Interviewer: Which surface does this 88-residue minibinder cover on its target, the endoribonuclease YbeY from Alphaproteobacteria?

The target sequence is: MVGSNIVINFDIVNKDWGKLEAYGLAYEAIKNTLDTCKKVDSEITIRLTDDKEMRALNKKWRKKNSLTNVLAFPNNTKLDSHEQSKYIGDIILCYNVVKQEAKQRNISFSDHMVHLIVHGILHLCGYDHIRKSDEENMMKYEKLLLNEVGIKDPYICYN

The starting binder is: MSDDLEQYIRVLNLIIQVAIGDAKNKKQKKKLQKLYKEFKKAGDDEKKKKKVAKKLVKLMKKFGLKQLYRVINEKGKKAGNDILKDLN

Co-folded model of the target and the binder:
């Protein structure tokens, strides 16, 4: 889609995030995911933070999302289902959690970071785990969106 | 390295990566990837990093690339504004 009006806010809180080569892939994956969700005139924040903030958010919010400590905060001020909200919400990633999980799964930091962002965006777009059809669609879209940027299927079990 | 220079390098890295992702064809992507190699080669040298930033803005103008992102923290915003001051 040429000329979409997607605004992506990068809030880089932790110093370790600043030297990553993953931003290009993340940027492309975010655009593709929002397009798939039909959010062509939307704004999103990707907050790249540290252990201190993530621990505080987990304590305050409770972990509702079991997805490897990515936090997704939807914009709850938008309740009219037929209008696209300009601001859809926040995706929060903790550097050390992403690093440790990528190591445990034997995948690159970049691939894991992009997967968590795509997953979080799909949640913000209304894909959740309440119904089986939504869960299957979410996994299907994650596989397709990651493949578009050269990332392998995240749901392949290697024990 | 000073805090201001660290933020400048961090944000310049982000801007180059976003530009690579926003490139309209393979030729534009290759030229931006070459610039990213120059960025890495420059290390923490402020003068060399500022040269990379100037080349980046020239390429962005030439390719008609529009940055559809923001850095929202104060220090990052200052660095981004400085890097992109001649784009518009």
């Amino acid at each position: 889609m040429v000329g979409s009006n997607i605004v992506i806010n990068f809030d880089i809180v932790n110093k370790d995030w600043g030297k990553l080569e993953a931003y290009g892939l993340a940027y492309e994956a975010i655009k593709n995911t929002l397009d798939t969700c039909k959010k062509v005139d939307s704004e999103i924040t990707i907050r790249l933070t540290d252990d201190k903030e993530m621990r505080a958010l987990n304590k305050k919010w409770r972990k509702k999302n079991s997805l490897t400590n990515v936090l997704a905060f939807p914009n709850n001020t938008k309740l009219d289902s037929h209008e696209q909200s300009k601001y859809i919400g926040d995706i929060i990633l903790c550097y050390n959690v992403v690093k440790q999980e990528a190591k445990q799964r034997n995948i690159s930091f970049s691939d894991h970071m992009v997967h968590l962002i795509v997953h979080g965006i799909l949640h913000l777009c209304g894909y959740d785990h309440i119904r089986k059809s939504d869960e299957e669609n979410m996994m299907k879209y994650e596989k397709l969106l990651l493949n578009e940027v050269g990332i392998k299927d995240p749901y392949i079990c290697y024990n | 390295m000073s805090d201001d220079l660290e933020q400048y390098i961090r944000v310049l890295n982000l801007i180059i990566q976003v530009a690579i992702g926003d490139a309209k064809n393979k030729k534009q992507k290759k030229k931006l990837q070459k610039l990213y190699k120059e960025f890495k080669k420059a290390g923490d040298d402020e003068k060399k990093k500022k040269k990379v930033a100037k080349k980046l803005v020239k390429l962005m103008k030439k390719f008609g690339l529009k940055q559809l992102y923001r850095v929202i923290n104060e220090k990052g915003k200052k660095a981004g504004n400085d890097i992109l001051k001649d784009l518009n």

Designer: It covers the target strand around I8 and F10, the loop from N14 to E21, and the helix bearing Y23 and Y27. The binder's first helix lies across the loop and helix, while a short binder strand pairs with the target's. All structures and outcomes here are predicted, and none is measured.

Interviewer: The opening round is R10I, replacing a first-helix arginine that rests against target I12, K15 and G18. Which way does binding go?

Designer: Predicted binding improves greatly, and this becomes the working design. Isoleucine still meets target K15 and G18, binder E6 gains a salt bridge to that lysine, and hydrogen bonds along the strand rearrange. Removing a positive charge beside the lysine probably helps.

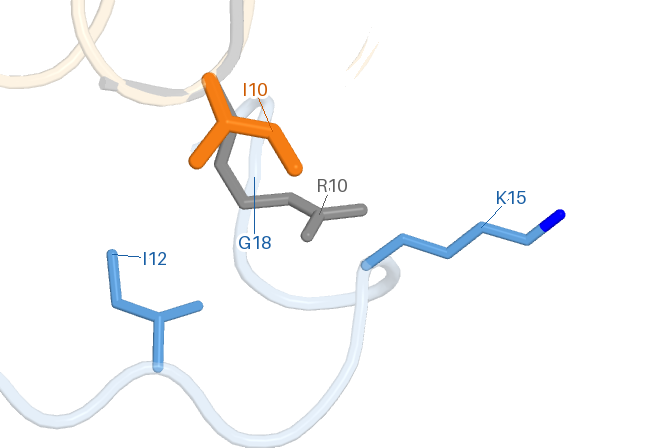
R10I beside target I12, K15 and G18, with the old side chain gray, the new one orange and target residues blue. Here and below, any dashes link polar atoms that lie close in one sampled model; the text follows the consensus of the predictions, so the two can differ.

Interviewer: Binder N13 hydrogen-bonds to the target backbone at G18 and L20, and binder loop residue L68 leans on target Y27. Could N13D/L68M cost some grip?

Designer: Yes, the modelled grip loosens sharply, so both are dropped. Each new residue only grazes the target. Aspartate's side chain cannot donate asparagine's hydrogen bonds, a plausible cause, though either substitution could be responsible.

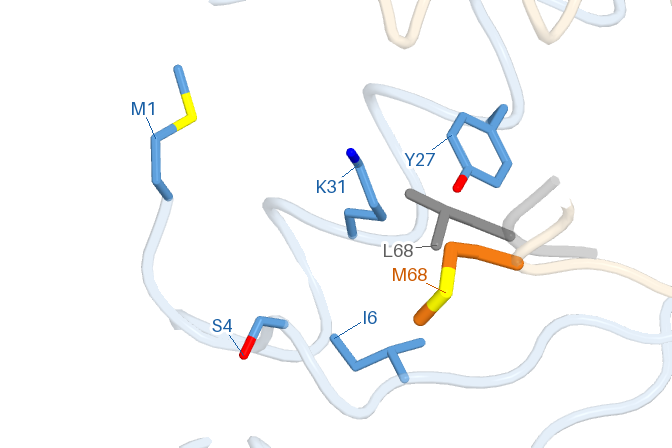
L68M with target I6, Y27 and K31.

Interviewer: Binder Q7, in the first helix, has no consistent partner. How does binding shift, if at all, with Q7W?

Designer: It shifts upward in the prediction, and Q7W is kept. Tryptophan lies against target I12 and K15, likely burying surface that glutamine leaves exposed. Binder D3 also gains a salt bridge to that lysine.

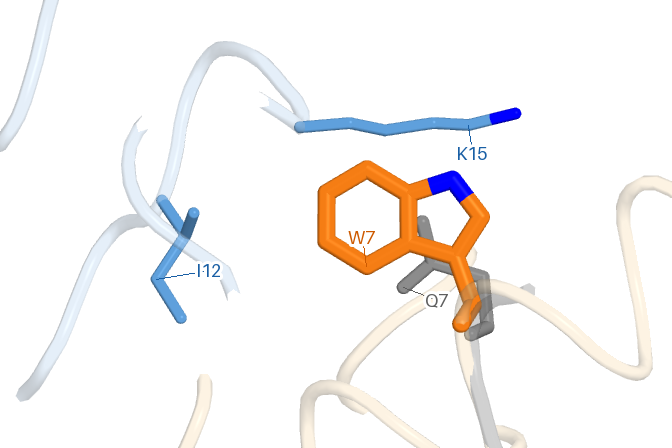
Q7W with target I12 and K15.

Interviewer: Further along that helix, L14 nestles against target F10 and Y23. What direction does binding take with L14Y?

Designer: It is predicted to deteriorate badly, so leucine stays. Tyrosine reaches the same two rings, but binder Y69 loses contact with target F10. The site may be too snug for a larger side chain with a polar tip.

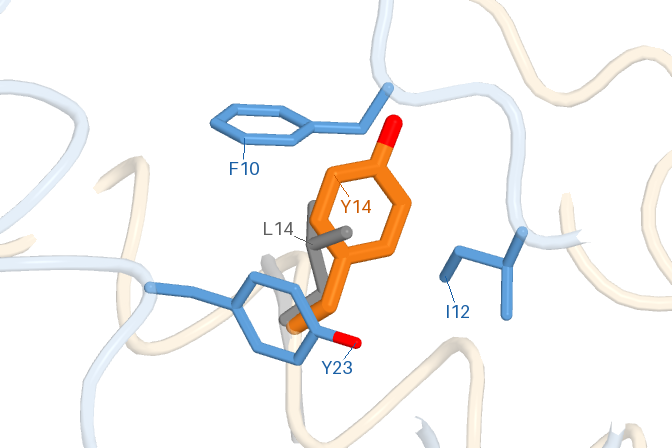
L14Y with target F10, I12 and Y23.

Interviewer: Could E6Q, which neutralizes the glutamate paired with target K15, loosen the hold?

Designer: No, the computed hold is about the same, and E6 remains. Glutamine hydrogen-bonds to the lysine and still lies against it, which may compensate for the salt bridge.

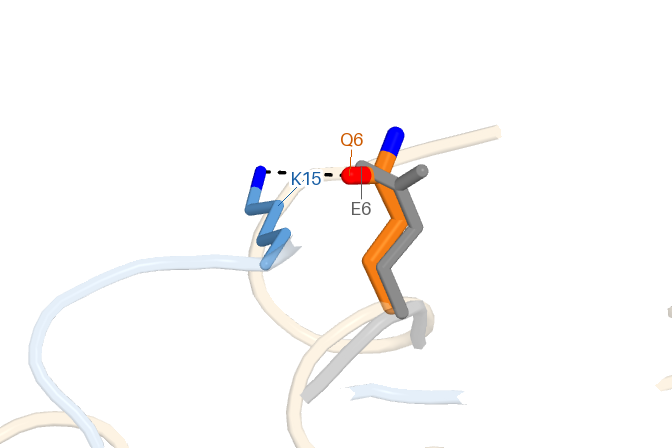
E6Q with target K15.

Interviewer: Binder I20 brushes target E28, and K40, in the binder's second helix, forms a salt bridge with target E21. Does I20H/K40E shift binding?

Designer: It shifts far downward in the prediction, and the pair is discarded. No reliable bound arrangement emerges, so there are no new contacts to interpret. Repulsion between the new glutamate and target E21 is plausible, but the histidine may contribute too.

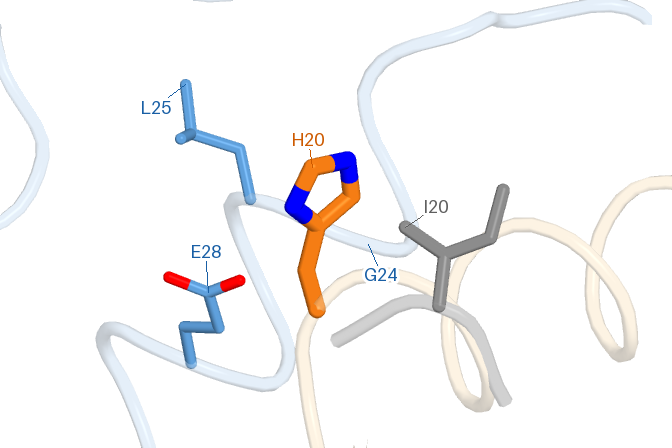
I20H laid onto the earlier design's pose, with target G24, L25 and E28.

Interviewer: First-helix G21 scarcely reaches target G24, Y27 and E28, while third-helix V52 has no regular target contact. Which way does G21V/V52I move binding?

Designer: Predicted binding improves, and both join the working design. The new valine fits against all three target residues, apparently filling space that glycine leaves empty. Binder I52 still lacks a steady partner, so G21V is the likelier contributor, though neither appears alone.

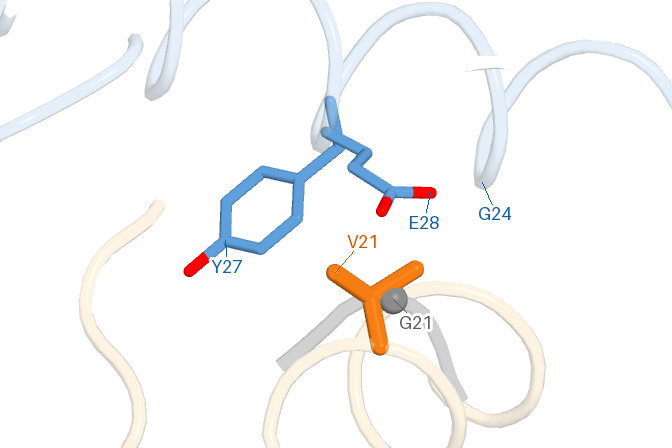
G21V with target G24, Y27 and E28.

Interviewer: Next door, binder D22 rests on target Y27, hydrogen-bonds to it and forms a salt bridge with target K31. Could D22E weaken the grip?

Designer: No, the expected grip stays much as before, and aspartate is retained. Glutamate makes the same interactions, suggesting there is room for its extra carbon.

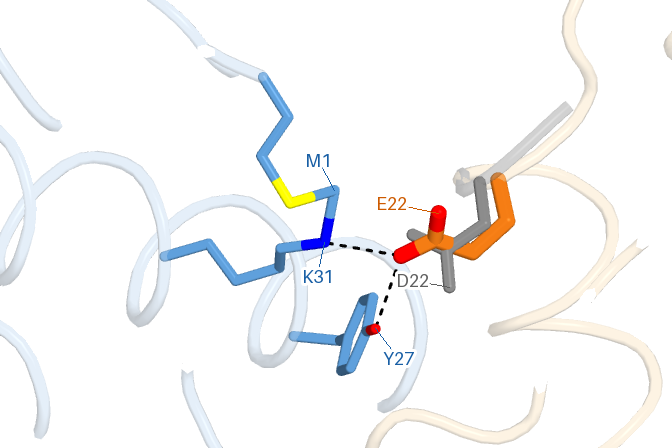
D22E with target Y27 and K31.

Interviewer: First-helix I9 now lies against target K19. Is there any shift with I9M?

Designer: The prediction shows essentially none, so I9 stays. Methionine only skims the lysine, which suggests that this contact contributes little.

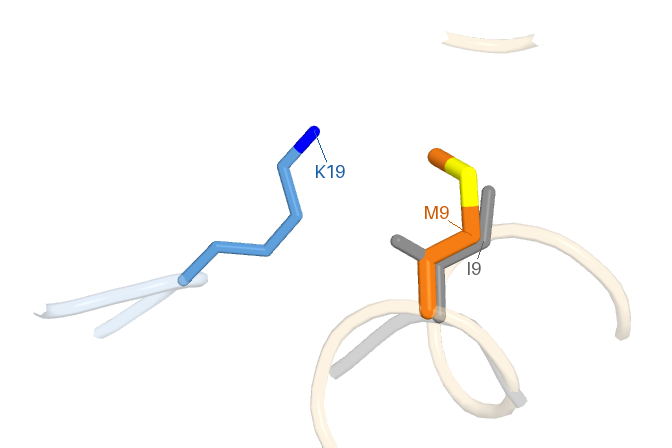
I9M with target K19.

Interviewer: Binder W7 covers target I12, N14 and K15, while binder D22 engages target Y27 and K31. Where does W7K/D22W take binding?

Designer: Modelled binding deteriorates severely, and neither is kept. The binder has no dependable placement on the target. Lysine would bring positive charge near target K15, and tryptophan would forfeit the salt bridge to target K31, but their effects cannot be separated.

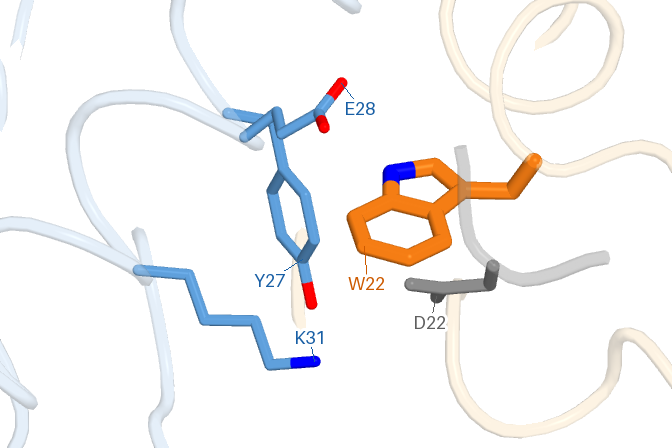
D22W with target Y27, E28 and K31.

Interviewer: V21S/K40Q replaces the valine against target G24, Y27 and E28, and the lysine paired with target E21. Could that cost grip?

Designer: No, the predicted grip is about level, and the working design stands. Serine keeps only target Y27, while glutamine hydrogen-bonds to target E21. Binder N13 and Q17 gain hydrogen bonds to the target backbone, perhaps offsetting the lost packing.

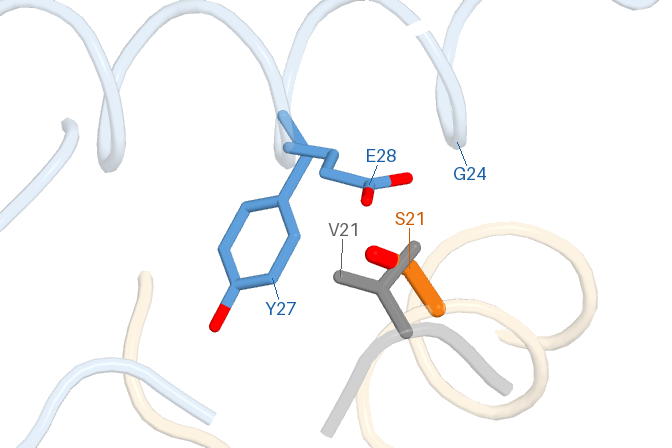
V21S with target G24, Y27 and E28.

Interviewer: On the binder's strand, R70 pairs backbone to backbone with target I8 and F10, touches target V7 and forms a salt bridge with target E43. How does R70K shift things?

Designer: Computed binding hardly moves, and arginine stays. Lysine loses the salt bridge but preserves the rest, so that bridge looks dispensable.

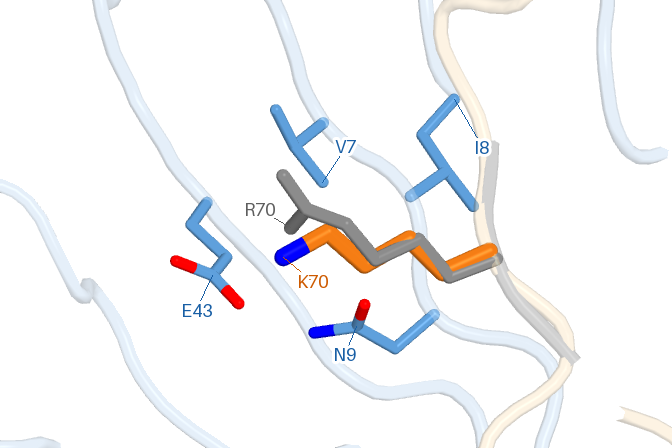
R70K with target V7, I8, N9 and E43.

Interviewer: D22E/L68H changes the aspartate at target Y27 and K31, plus a leucine that now just grazes target I6, V7, I8 and Y27. Does binding move either way?

Designer: No real change is predicted, and neither is adopted. Glutamate holds target Y27, this time without the salt bridge, and histidine makes only glancing contact. Position 68 seems peripheral in this design.

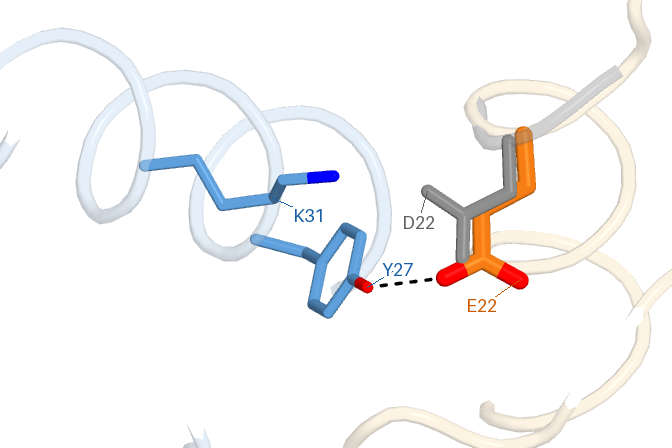
D22E with target Y27 and K31.

Interviewer: R70D reverses the charge of the strand residue that contacts target V7 and E43. Could the grip suffer?

Designer: No, the modelled grip is roughly unchanged, and R70 remains. Both of those contacts disappear, yet the backbone hydrogen bonds to target I8 and F10 persist. They are probably what matters here.

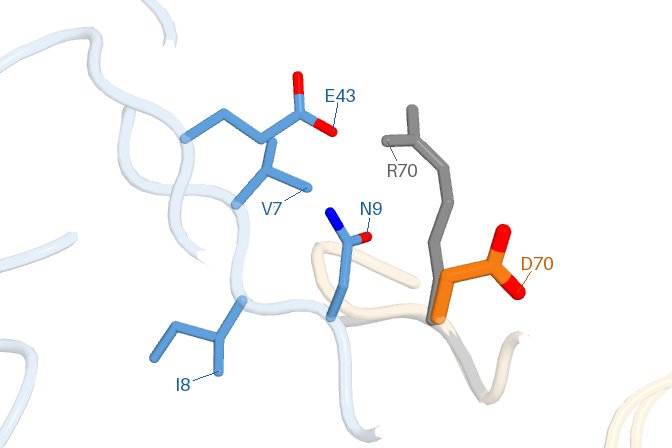
R70D with target V7, I8, N9 and E43.

Interviewer: And does binding shift with R70L, which makes that same partner of target E43 hydrophobic?

Designer: It is not expected to shift, so the working design is unaltered. Leucine lies against target V7 and N9 with the backbone pairing intact, again suggesting that the side chain is secondary.

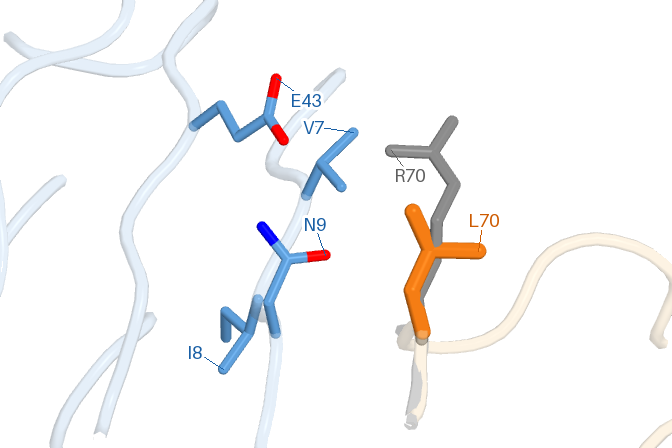
R70L with target V7, I8, N9 and E43.

Interviewer: I9D puts an acid where isoleucine touches target K19. What is the direction of any change?

Designer: Predicted binding goes neither way, and isoleucine stays. Aspartate forms a salt bridge with the lysine, but binder D44 loses its own, so one charge pair may simply replace another.

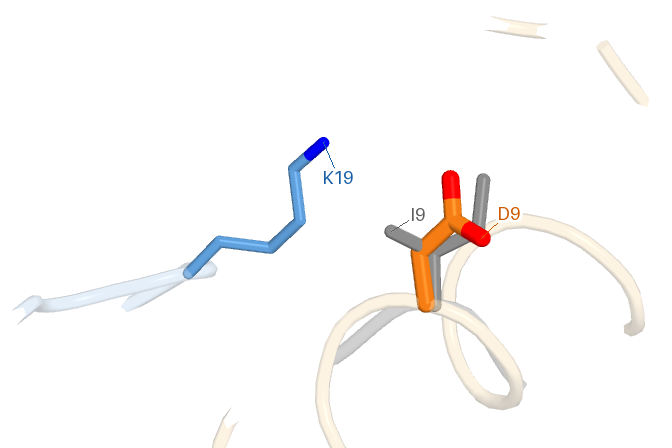
I9D with target K19.

Interviewer: Could E6Y cost grip by putting a ring in place of the glutamate paired with target K15?

Designer: No, the computed grip holds about steady, and E6 is retained. Tyrosine rests on the lysine and hydrogen-bonds to its backbone, while binder W7 loses contact with it. The gains and losses may cancel.

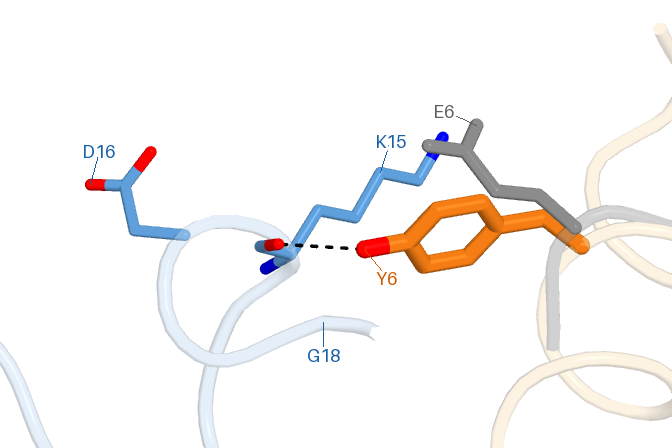
E6Y with target K15, D16 and G18.

Interviewer: Which design comes out best overall?

Designer: The one carrying Q7W/R10I/G21V/V52I. It is predicted to bind far better than the starting binder, with a confidently modelled interface.

Its sequence is: MSDDLEWYIIVLNLIIQVAIVDAKNKKQKKKLQKLYKEFKKAGDDEKKKKKIAKKLVKLMKKFGLKQLYRVINEKGKKAGNDILKDLN

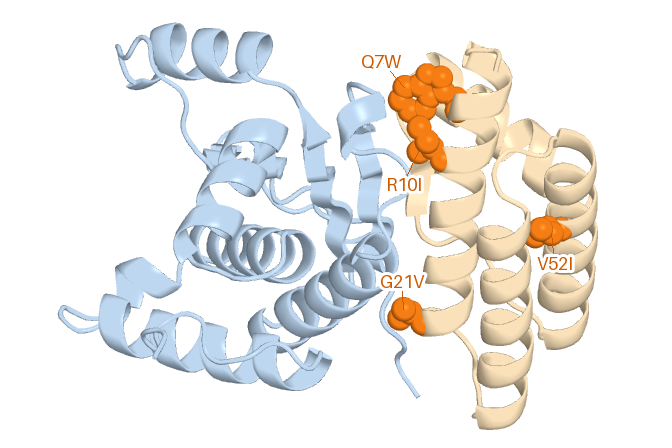
The final complex, with the target pale blue, the binder pale orange and side chains that differ from the start as orange spheres.

Interviewer: So what does this target want from a binder?

Designer: The predictions favor a first helix with well-fitted hydrophobic side chains: tryptophan at 7 and isoleucine at 10 around target K15, and leucine at 14 against target F10 and Y23. Valine at 21 suits the target helix, although serine is tolerated alongside K40Q.

The favored design also has amides at binder 13 and 17 that hydrogen-bond to the target backbone, either acid at 22 facing target Y27, and a hydrogen-bond donor at 40 for target E21. Binder position 70 appears to work through its backbone and accepts basic, acidic or hydrophobic side chains, while 6 and 9 are permissive too.

The predictions argue against arginine at binder 10, tyrosine at 14, and the pairs N13D/L68M, I20H/K40E and W7K/D22W, where the blame within each pair is unresolved.